# Varying an antibody Fv against Cas2

The surface this antibody covers on Cas2, a CRISPR-associated protein from Bacillus, runs from a lysine-bearing helix, through an acidic loop, and across several strands and their neighbouring loops. The heavy chain (HC) meets the polar helix end, while the light chain (LC) lies over the more hydrophobic strands. Nothing here comes from a binding measurement: every structure and outcome is predicted.

Cas2 sequence: MSNVKIITYVLSKPERDHEDLIKAIKNYETWEKITEFTWIVATTNSCINIMNILKKHLHSNDRMFVAELTGISAWKNILCKT

Starting Fv: VH: QVQLVQSGAEVKKPGASVKVSCKASGYKFKDDRMHWVRQAPGQGLEWMGRIMPDYDSTKYAPRLQDRVTMTRDTSTSTVYMELSSLRSEDTAVYYCARLKSSTRQYWGQGTTVTVSS VL: DVVMTQSPLSLPVTLGQPASISCKSSQSLLVFRGKQGLNWFQQRPGQSPRRLIYEGSNRDSGVPDRFSGSGSGTDFTLKISRVEAEDVGVYYCMQTLNWPGTFGQGTRLEIK

Co-folded model of the target and the binder:
Amino acid sequence: MSNVKIITYVLSKPERDHEDLIKAIKNYETWEKITEFTWIVATTNSCINIMNILKKHLHSNDRMFVAELTGISAWKNILCKT
Amino acid sequence: QVQLVQSGAEVKKPGASVKVSCKASGYKFKDDRMHWVRQAPGQGLEWMGRIMPDYDSTKYAPRLQDRVTMTRDTSTSTVYMELSSLRSEDTAVYYCARLKSSTRQYWGQGTTVTVSS
Amino acid sequence: DVVMTQSPLSLPVTLGQPASISCKSSQSLLVFRGKQGLNWFQQRPGQSPRRLIYEGSNRDSGVPDRFSGSGSGTDFTLKISRVEAEDVGVYYCMQTLNWPGTFGQGTRLEIK
């Protein structure tokens, strides 16, 4: 079992302020921004638990997917962790 | 240069409260978590909690959740840790620390709190 | 809580000889790209703790190269290649992956 979860979302109105969602993701002790709409967090929280926490900051037509990663991955031009 | 300067030593009686301050300088105060760690005499380090100064979000160790409060004043770049209902077991050195793994780490000088009747 | 277990708790070492401290976690500390949510700290007598190693194996700035960290997942080691008198103190591992952050019990390094 991996502590690493991927979070990806689509915002129905991307011009709106999403600061509360970003703050909620950054409230995890370990996180990385992978693309504009994709994050990785490290936590023992389940995917369902993460979804329940983050969905409070989504609008009704927003989409979000949370999955556990095995640790095998590849990438090109991902954003740097701050 | 980054500095974390803590308030001075305190002597308290059981049942009282103590509030320790930690003034940060030399970095953007709102950019990083501030942790509190304590160490009882002859004992190891115990993590107490942390505060996110940007939006005043706190997390506390479950053992202390009922008695600890962490706050901040962004105008003075200061965080505070208040521990209530003090017991003799709370006698310790209390440290504030910036523990972010991707950046340089800084610790306050420590504040000795002595709880005795 | 993630339990961090150090061994040994007391480590007498002859000057100039190597030292090795073990730290085991109750859960994997693996993070993205092979990084580990584990730090090592040194606390010299009468001083605040000082980080030596972050993310499992990265030496902090100003830390002598005789200190090294290794390991992954649940098993971690801090090594000092040649112990010097200034290395006397207590060494702690700490996991920062999960809430709440937790420390090992500490290893007291002394010159025998």

Numbering is sequential along each chain and follows no antibody scheme. Binder residues carry HC or LC, and residues without a prefix belong to Cas2.

At the start, HC R33 and HC R50 form salt bridges with E29, while LC R33 and LC K35 pair with E32. LC F32 lies against a patch that includes I34, I40, W75 and I78. Each candidate is made from the running best, initially this design, and compared with it.

## 1. HC R33Y + LC L29S

Incorporating HC R33Y + LC L29S is predicted to reduce affinity sharply. In CDR-H1, HC R33 pairs with E29 and hydrogen-bonds to the backbone of K26 and Y28, whereas LC L29 only grazes N3. The variant cannot be placed reliably on Cas2, so its contacts are unknown. Losing the arginine is a plausible cause, but the two mutations are not separated here. Neither is kept.

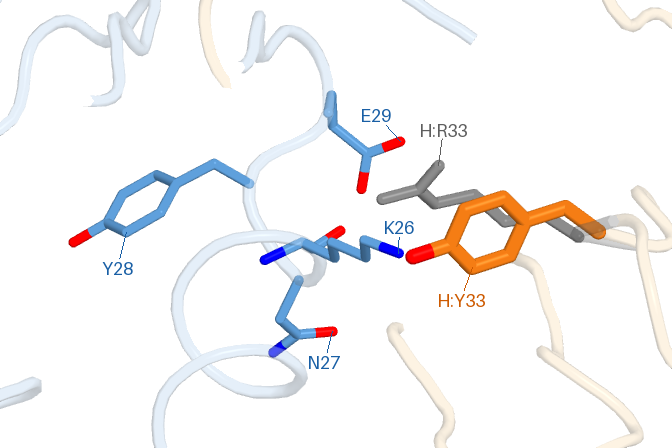
HC R33Y, laid onto the earlier pose near K26, Y28 and E29, with the old side chain gray, the new one orange and Cas2 residues blue. Throughout, dashed lines are the polar contacts of just the one model drawn; a bond that most other predictions lack is treated as absent in the text.

## 2. HC R33K

Predicted binding strength for HC R33K seems level with the running best. Lysine keeps the backbone hydrogen bonds to K26 and Y28 and rests against N27 and E29. The salt bridge to E29 goes, while one appears between HC D54 and K23. Another long, positive side chain can apparently do much of the job, but with no gain the arginine stays.

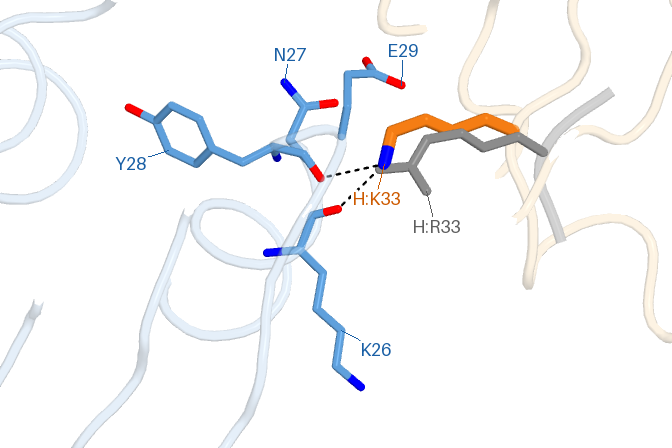
HC R33K beside Cas2 K26, N27, Y28 and E29.

## 3. HC Y55W + LC V31F

The HC Y55W + LC V31F variant, set against the running best, is a stronger predicted binder. In CDR-H2, tryptophan reaches both K23 and K26 on the helix, where tyrosine meets only K23.

In CDR-L1, valine touches just T30 and A42. Phenylalanine keeps both and adds V4, W31, E32, I40 and V41, suggesting that its ring fills space left open over the strands. LC L97 also gains a backbone hydrogen bond to T30. This candidate alone cannot divide the credit, and both mutations carry forward.

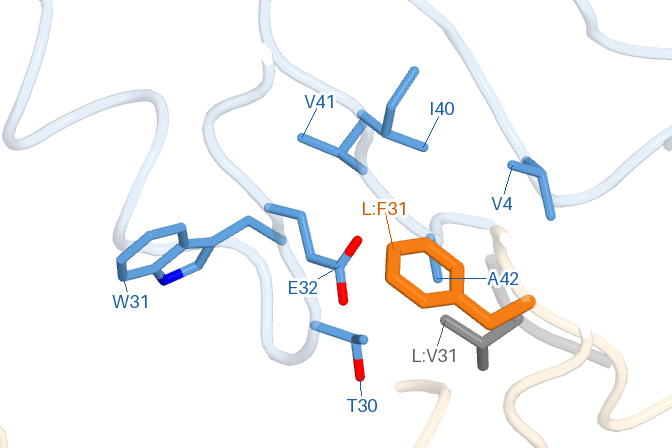
LC V31F among Cas2 V4, T30, W31, E32, I40, V41 and A42.

## 4. HC R33Y + HC W55Y

The HC R33Y + HC W55Y pair reduces predicted affinity. In the running best, HC R33 bonds to the backbone of K26, Y28 and E29 and pairs with the charge of E29. Tyrosine in its place merely brushes K26, probably because a rigid, neutral ring cannot mimic arginine's several hydrogen-bond donors.

HC Y55 gives up its position's contact with K26, and E29 also loses a salt bridge from HC K59 and packing from LC W99. Both mutations are dropped.

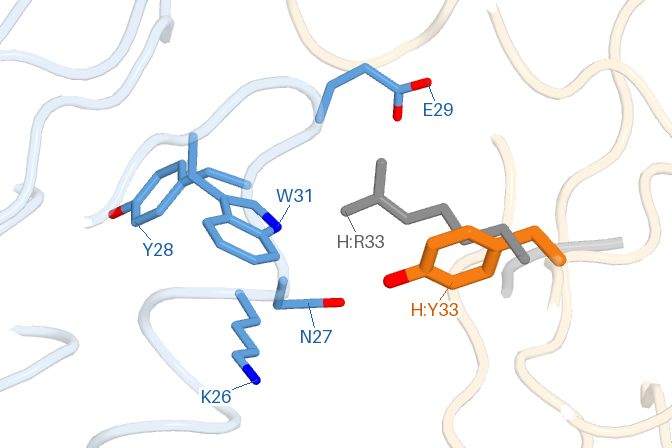
HC R33Y with Cas2 K26 through E29 and W31.

## 5. LC L30V

For LC L30V, computed affinity is similar to that of the running best. Leucine and valine each make only glancing contact with V4, so shortening this CDR-L1 side chain changes little at the interface. Leucine remains.

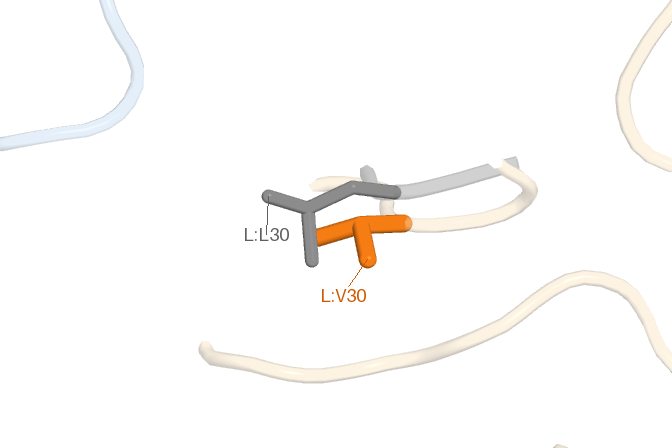
LC L30V, with no Cas2 residue close enough to be drawn.

## 6. HC W55Y

Incorporating HC W55Y is not expected to alter affinity. Tyrosine holds on to K23 and lets go of K26, apparently at little cost. This single reversal clarifies two earlier results: LC V31F likely supplies most of the gain in candidate 3, and HC R33Y most of the loss in candidate 4. The running best retains HC W55.

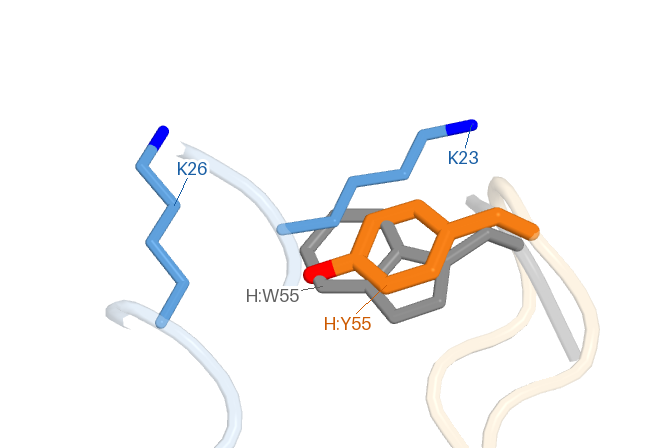
HC W55Y next to Cas2 K23 and K26.

## 7. HC R50N + HC W55E

Modelled binding strength for HC R50N + HC W55E is lower than for the running best. HC R50, in CDR-H2, hydrogen-bonds to the side chain and backbone of N27 and pairs with E29. The shorter, neutral asparagine hardly reaches E29, and HC E55 finds no lasting contact despite the nearby lysines.

HC R33 also loses its three hydrogen bonds to the target backbone, which suggests that these polar contacts support one another. New packing between LC N98 and N3 does not make up the difference. Neither mutation is isolated, and neither is kept.

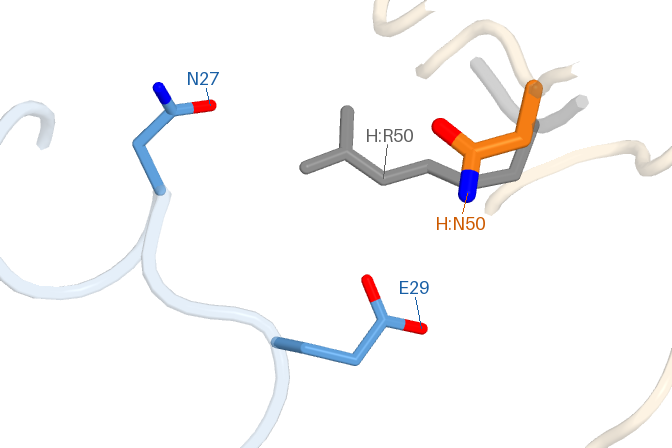
HC R50N near Cas2 N27 and E29.

## 8. LC L97Y

The LC L97Y variant is predicted to be an equivalent binder to the running best. Like leucine, tyrosine at this CDR-L3 position sits against T30 and A42 and makes a backbone hydrogen bond to T30, so the larger ring gains no new partner. The bridge from HC K59 to E29 and a backbone bond between LC T96 and T30 disappear without evident cost. Leucine stays.

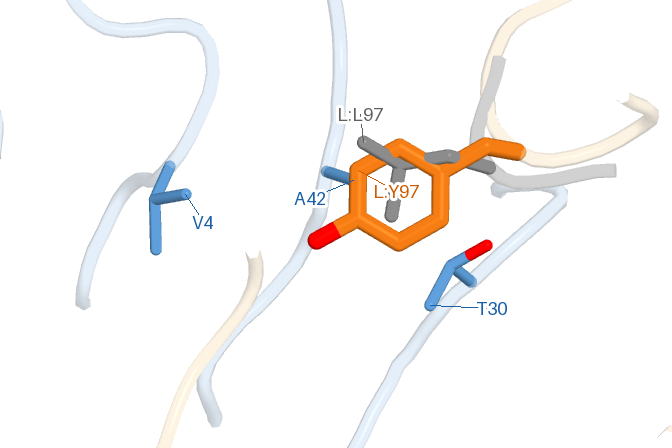
LC L97Y with Cas2 V4, T30 and A42.

## 9. LC L97H

The LC L97H substitution is neutral with respect to predicted affinity. Histidine preserves the packing and backbone bond at T30 but leaves A42, and LC T96 again loses its bond to T30. Contact with A42 from this position therefore looks dispensable. The running best is unchanged.

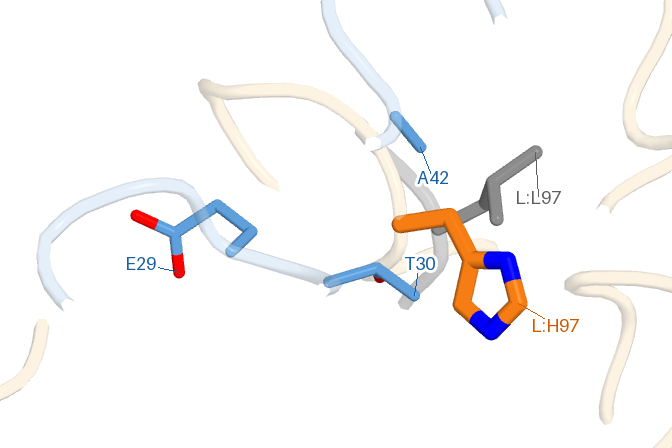
LC L97H with Cas2 E29, T30 and A42.

## 10. HC W55Q

For HC W55Q, expected affinity is similar to that of the running best. Glutamine, like tyrosine, leans on K23 alone. An aromatic ring seems unnecessary here, since three quite different neutral side chains fare alike. Tryptophan remains in place.

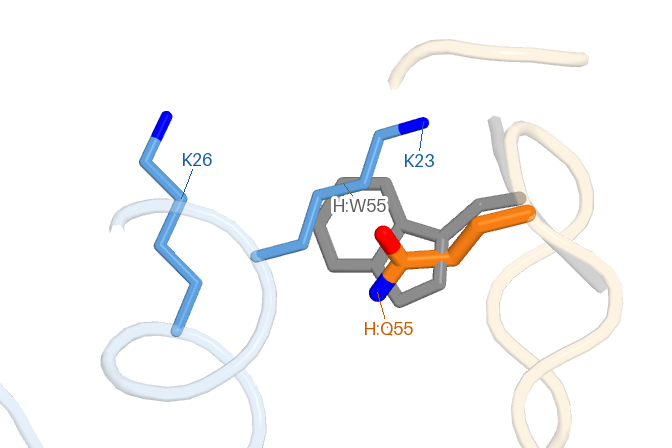
HC W55Q beside Cas2 K23 and K26.

## 11. LC F31Y

Incorporating LC F31Y is predicted to reduce affinity. Tyrosine adds hydrogen bonds to the backbone of E32 and I40 and still contacts V4, T30 and A42, but it loses the packing against W31 and V41. Burying a hydroxyl means stripping away its water, and accommodating it may shift the ring. The new bonds apparently do not repay those costs, so phenylalanine stays.

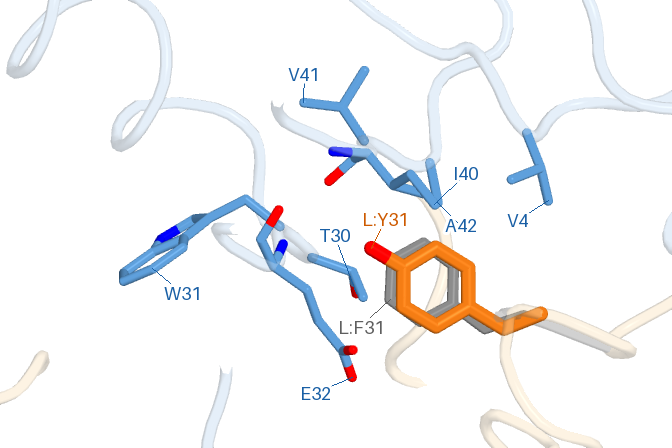
LC F31Y among Cas2 V4, T30 through E32 and I40 through A42.

## 12. LC G101R

Predicted binding strength for LC G101R is higher than for the running best. Glycine at this CDR-L3 position makes no persistent contact, whereas arginine reaches E29 and forms a salt bridge. HC K59 trades its own bridge to E29 for packing against N27, and LC W99 loses contact with E29. Arginine may simply be the better-placed partner for that carboxylate. The mutation carries forward.

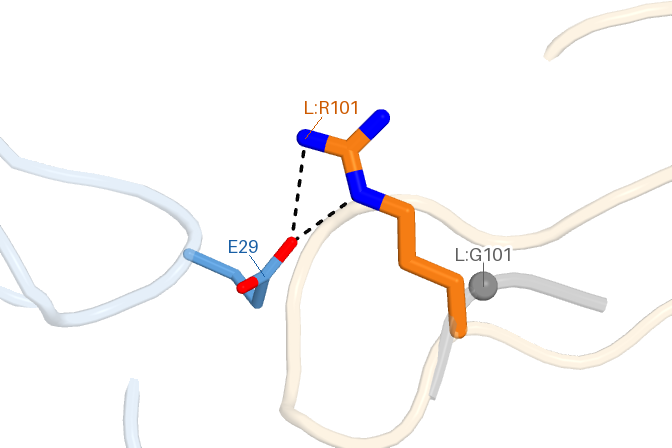
LC G101R and Cas2 E29.

## 13. LC R33S

The LC R33S variant, set against the running best, is a weaker binder in the predictions. Both arginine and serine touch W75 from CDR-L1, so the contacts do not explain the drop. Serine offers less surface and no charge, which could matter near E32, although the starting salt bridge from LC R33 is not seen in the current running best. Arginine is retained.

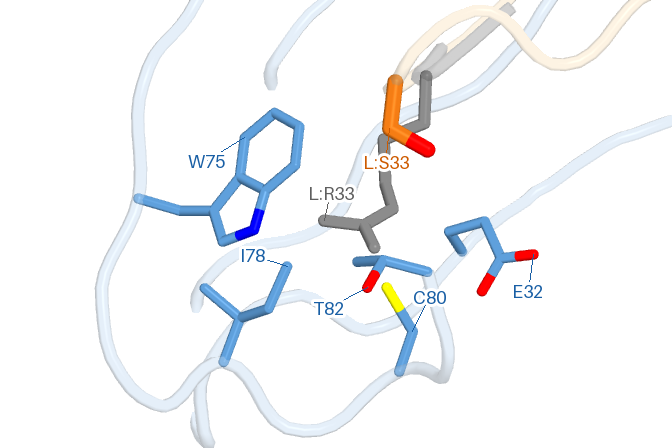
LC R33S with Cas2 E32, W75, I78, C80 and T82.

## 14. LC L97I

The LC L97I substitution reduces modelled affinity. Isoleucine keeps A42 but loses both the packing and the backbone hydrogen bond at T30. Leucine, tyrosine and histidine all preserve those T30 contacts and fare alike. Of the four, only isoleucine branches at the beta carbon, which may crowd the backbone out of its bonding position. Leucine stays.

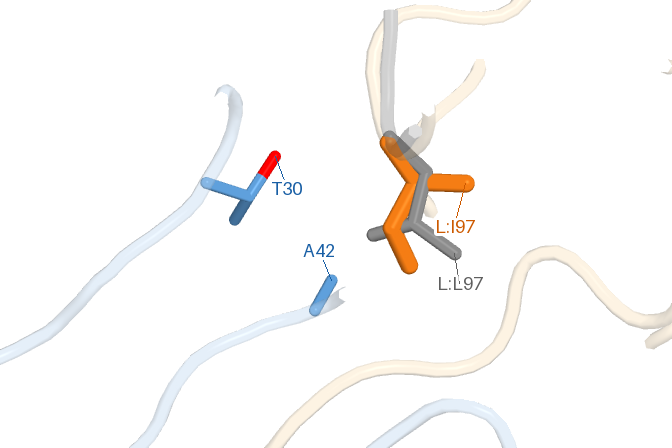
LC L97I beside Cas2 T30 and A42.

## 15. LC K35R

For LC K35R, computed affinity is higher than for the running best. Both residues form a salt bridge from CDR-L1 to E32, but arginine's longer reach and flat guanidinium group may give better geometry. Elsewhere, LC R33 gains contact with C80 and HC R33 loses its salt bridge to E29, so the contacts alone do not settle the cause. The mutation carries forward.

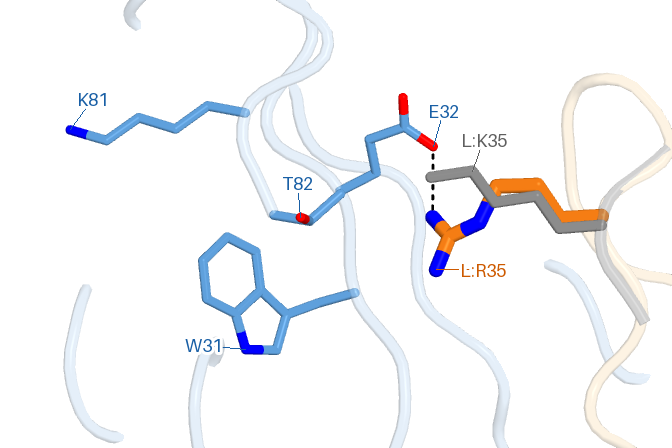
LC K35R with Cas2 W31, E32, K81 and T82.

## 16. LC N98V

Incorporating LC N98V is expected to boost affinity. In the running best, this CDR-L3 asparagine only skims N3, E29, A42, T43 and T44. Valine settles against N3, A42, T43 and T44. A compact nonpolar side chain probably suits this spot better than an amide with no steady hydrogen bond to the target. The mutation is kept.

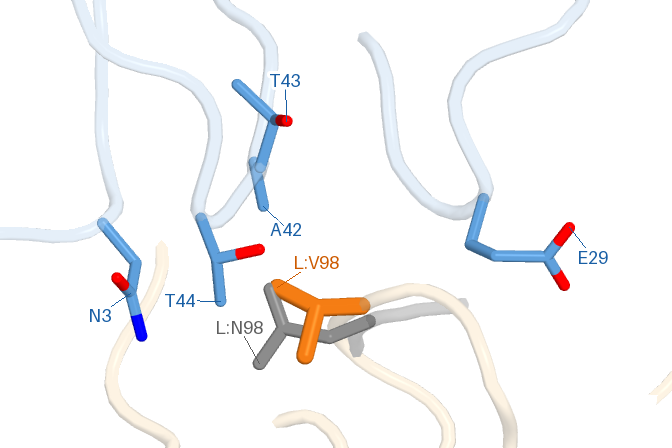
LC N98V with Cas2 N3, E29, A42, T43 and T44.

## What Cas2 asks of a binder

The best design overall is candidate 16, which carries HC Y55W + LC V31F + LC K35R + LC N98V + LC G101R. It is predicted to bind far better than the start, and its interface is modelled with confidence.

Final Fv: VH: QVQLVQSGAEVKKPGASVKVSCKASGYKFKDDRMHWVRQAPGQGLEWMGRIMPDWDSTKYAPRLQDRVTMTRDTSTSTVYMELSSLRSEDTAVYYCARLKSSTRQYWGQGTTVTVSS VL: DVVMTQSPLSLPVTLGQPASISCKSSQSLLFFRGRQGLNWFQQRPGQSPRRLIYEGSNRDSGVPDRFSGSGSGTDFTLKISRVEAEDVGVYYCMQTLVWPRTFGQGTRLEIK

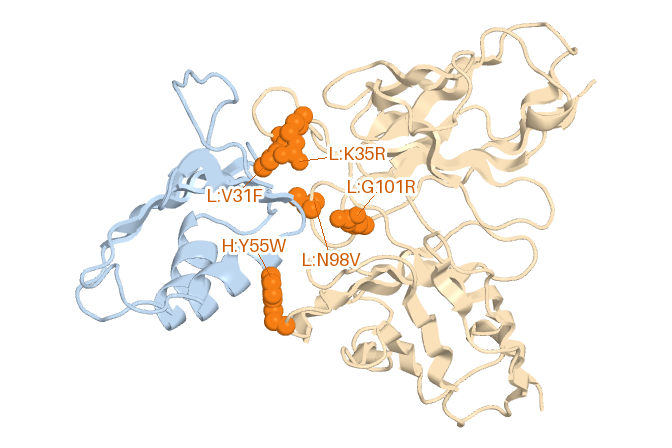
The whole final complex, with Cas2 pale blue, the Fv pale orange and side chains that differ from the start as orange spheres.

The predictions favor positive charge around the two glutamates. HC R50 and LC R101 pair with E29, while LC R33 and LC R35 pair with E32. HC position 33 calls for arginine or lysine, either of which can bond to the backbone where the helix ends.

Over the strands and adjoining loops, they favor well-fitted nonpolar groups: phenylalanine at LC 31 and valine at LC 98. LC F32 covers the neighbouring hydrophobic patch, though no candidate varies it. LC 97 accepts leucine, tyrosine or histidine, all of which keep the backbone bond to T30. There is also latitude at LC 30 for leucine or valine, and at HC 55 for tryptophan, tyrosine or glutamine.

The predictions argue against tyrosine at HC 33 or LC 31, serine at LC 33, isoleucine at LC 97, and the combination HC R50N + HC W55E. On this surface, they favor keeping the existing backbone hydrogen bonds and long cationic side chains, while leaving the ring over the strands nonpolar.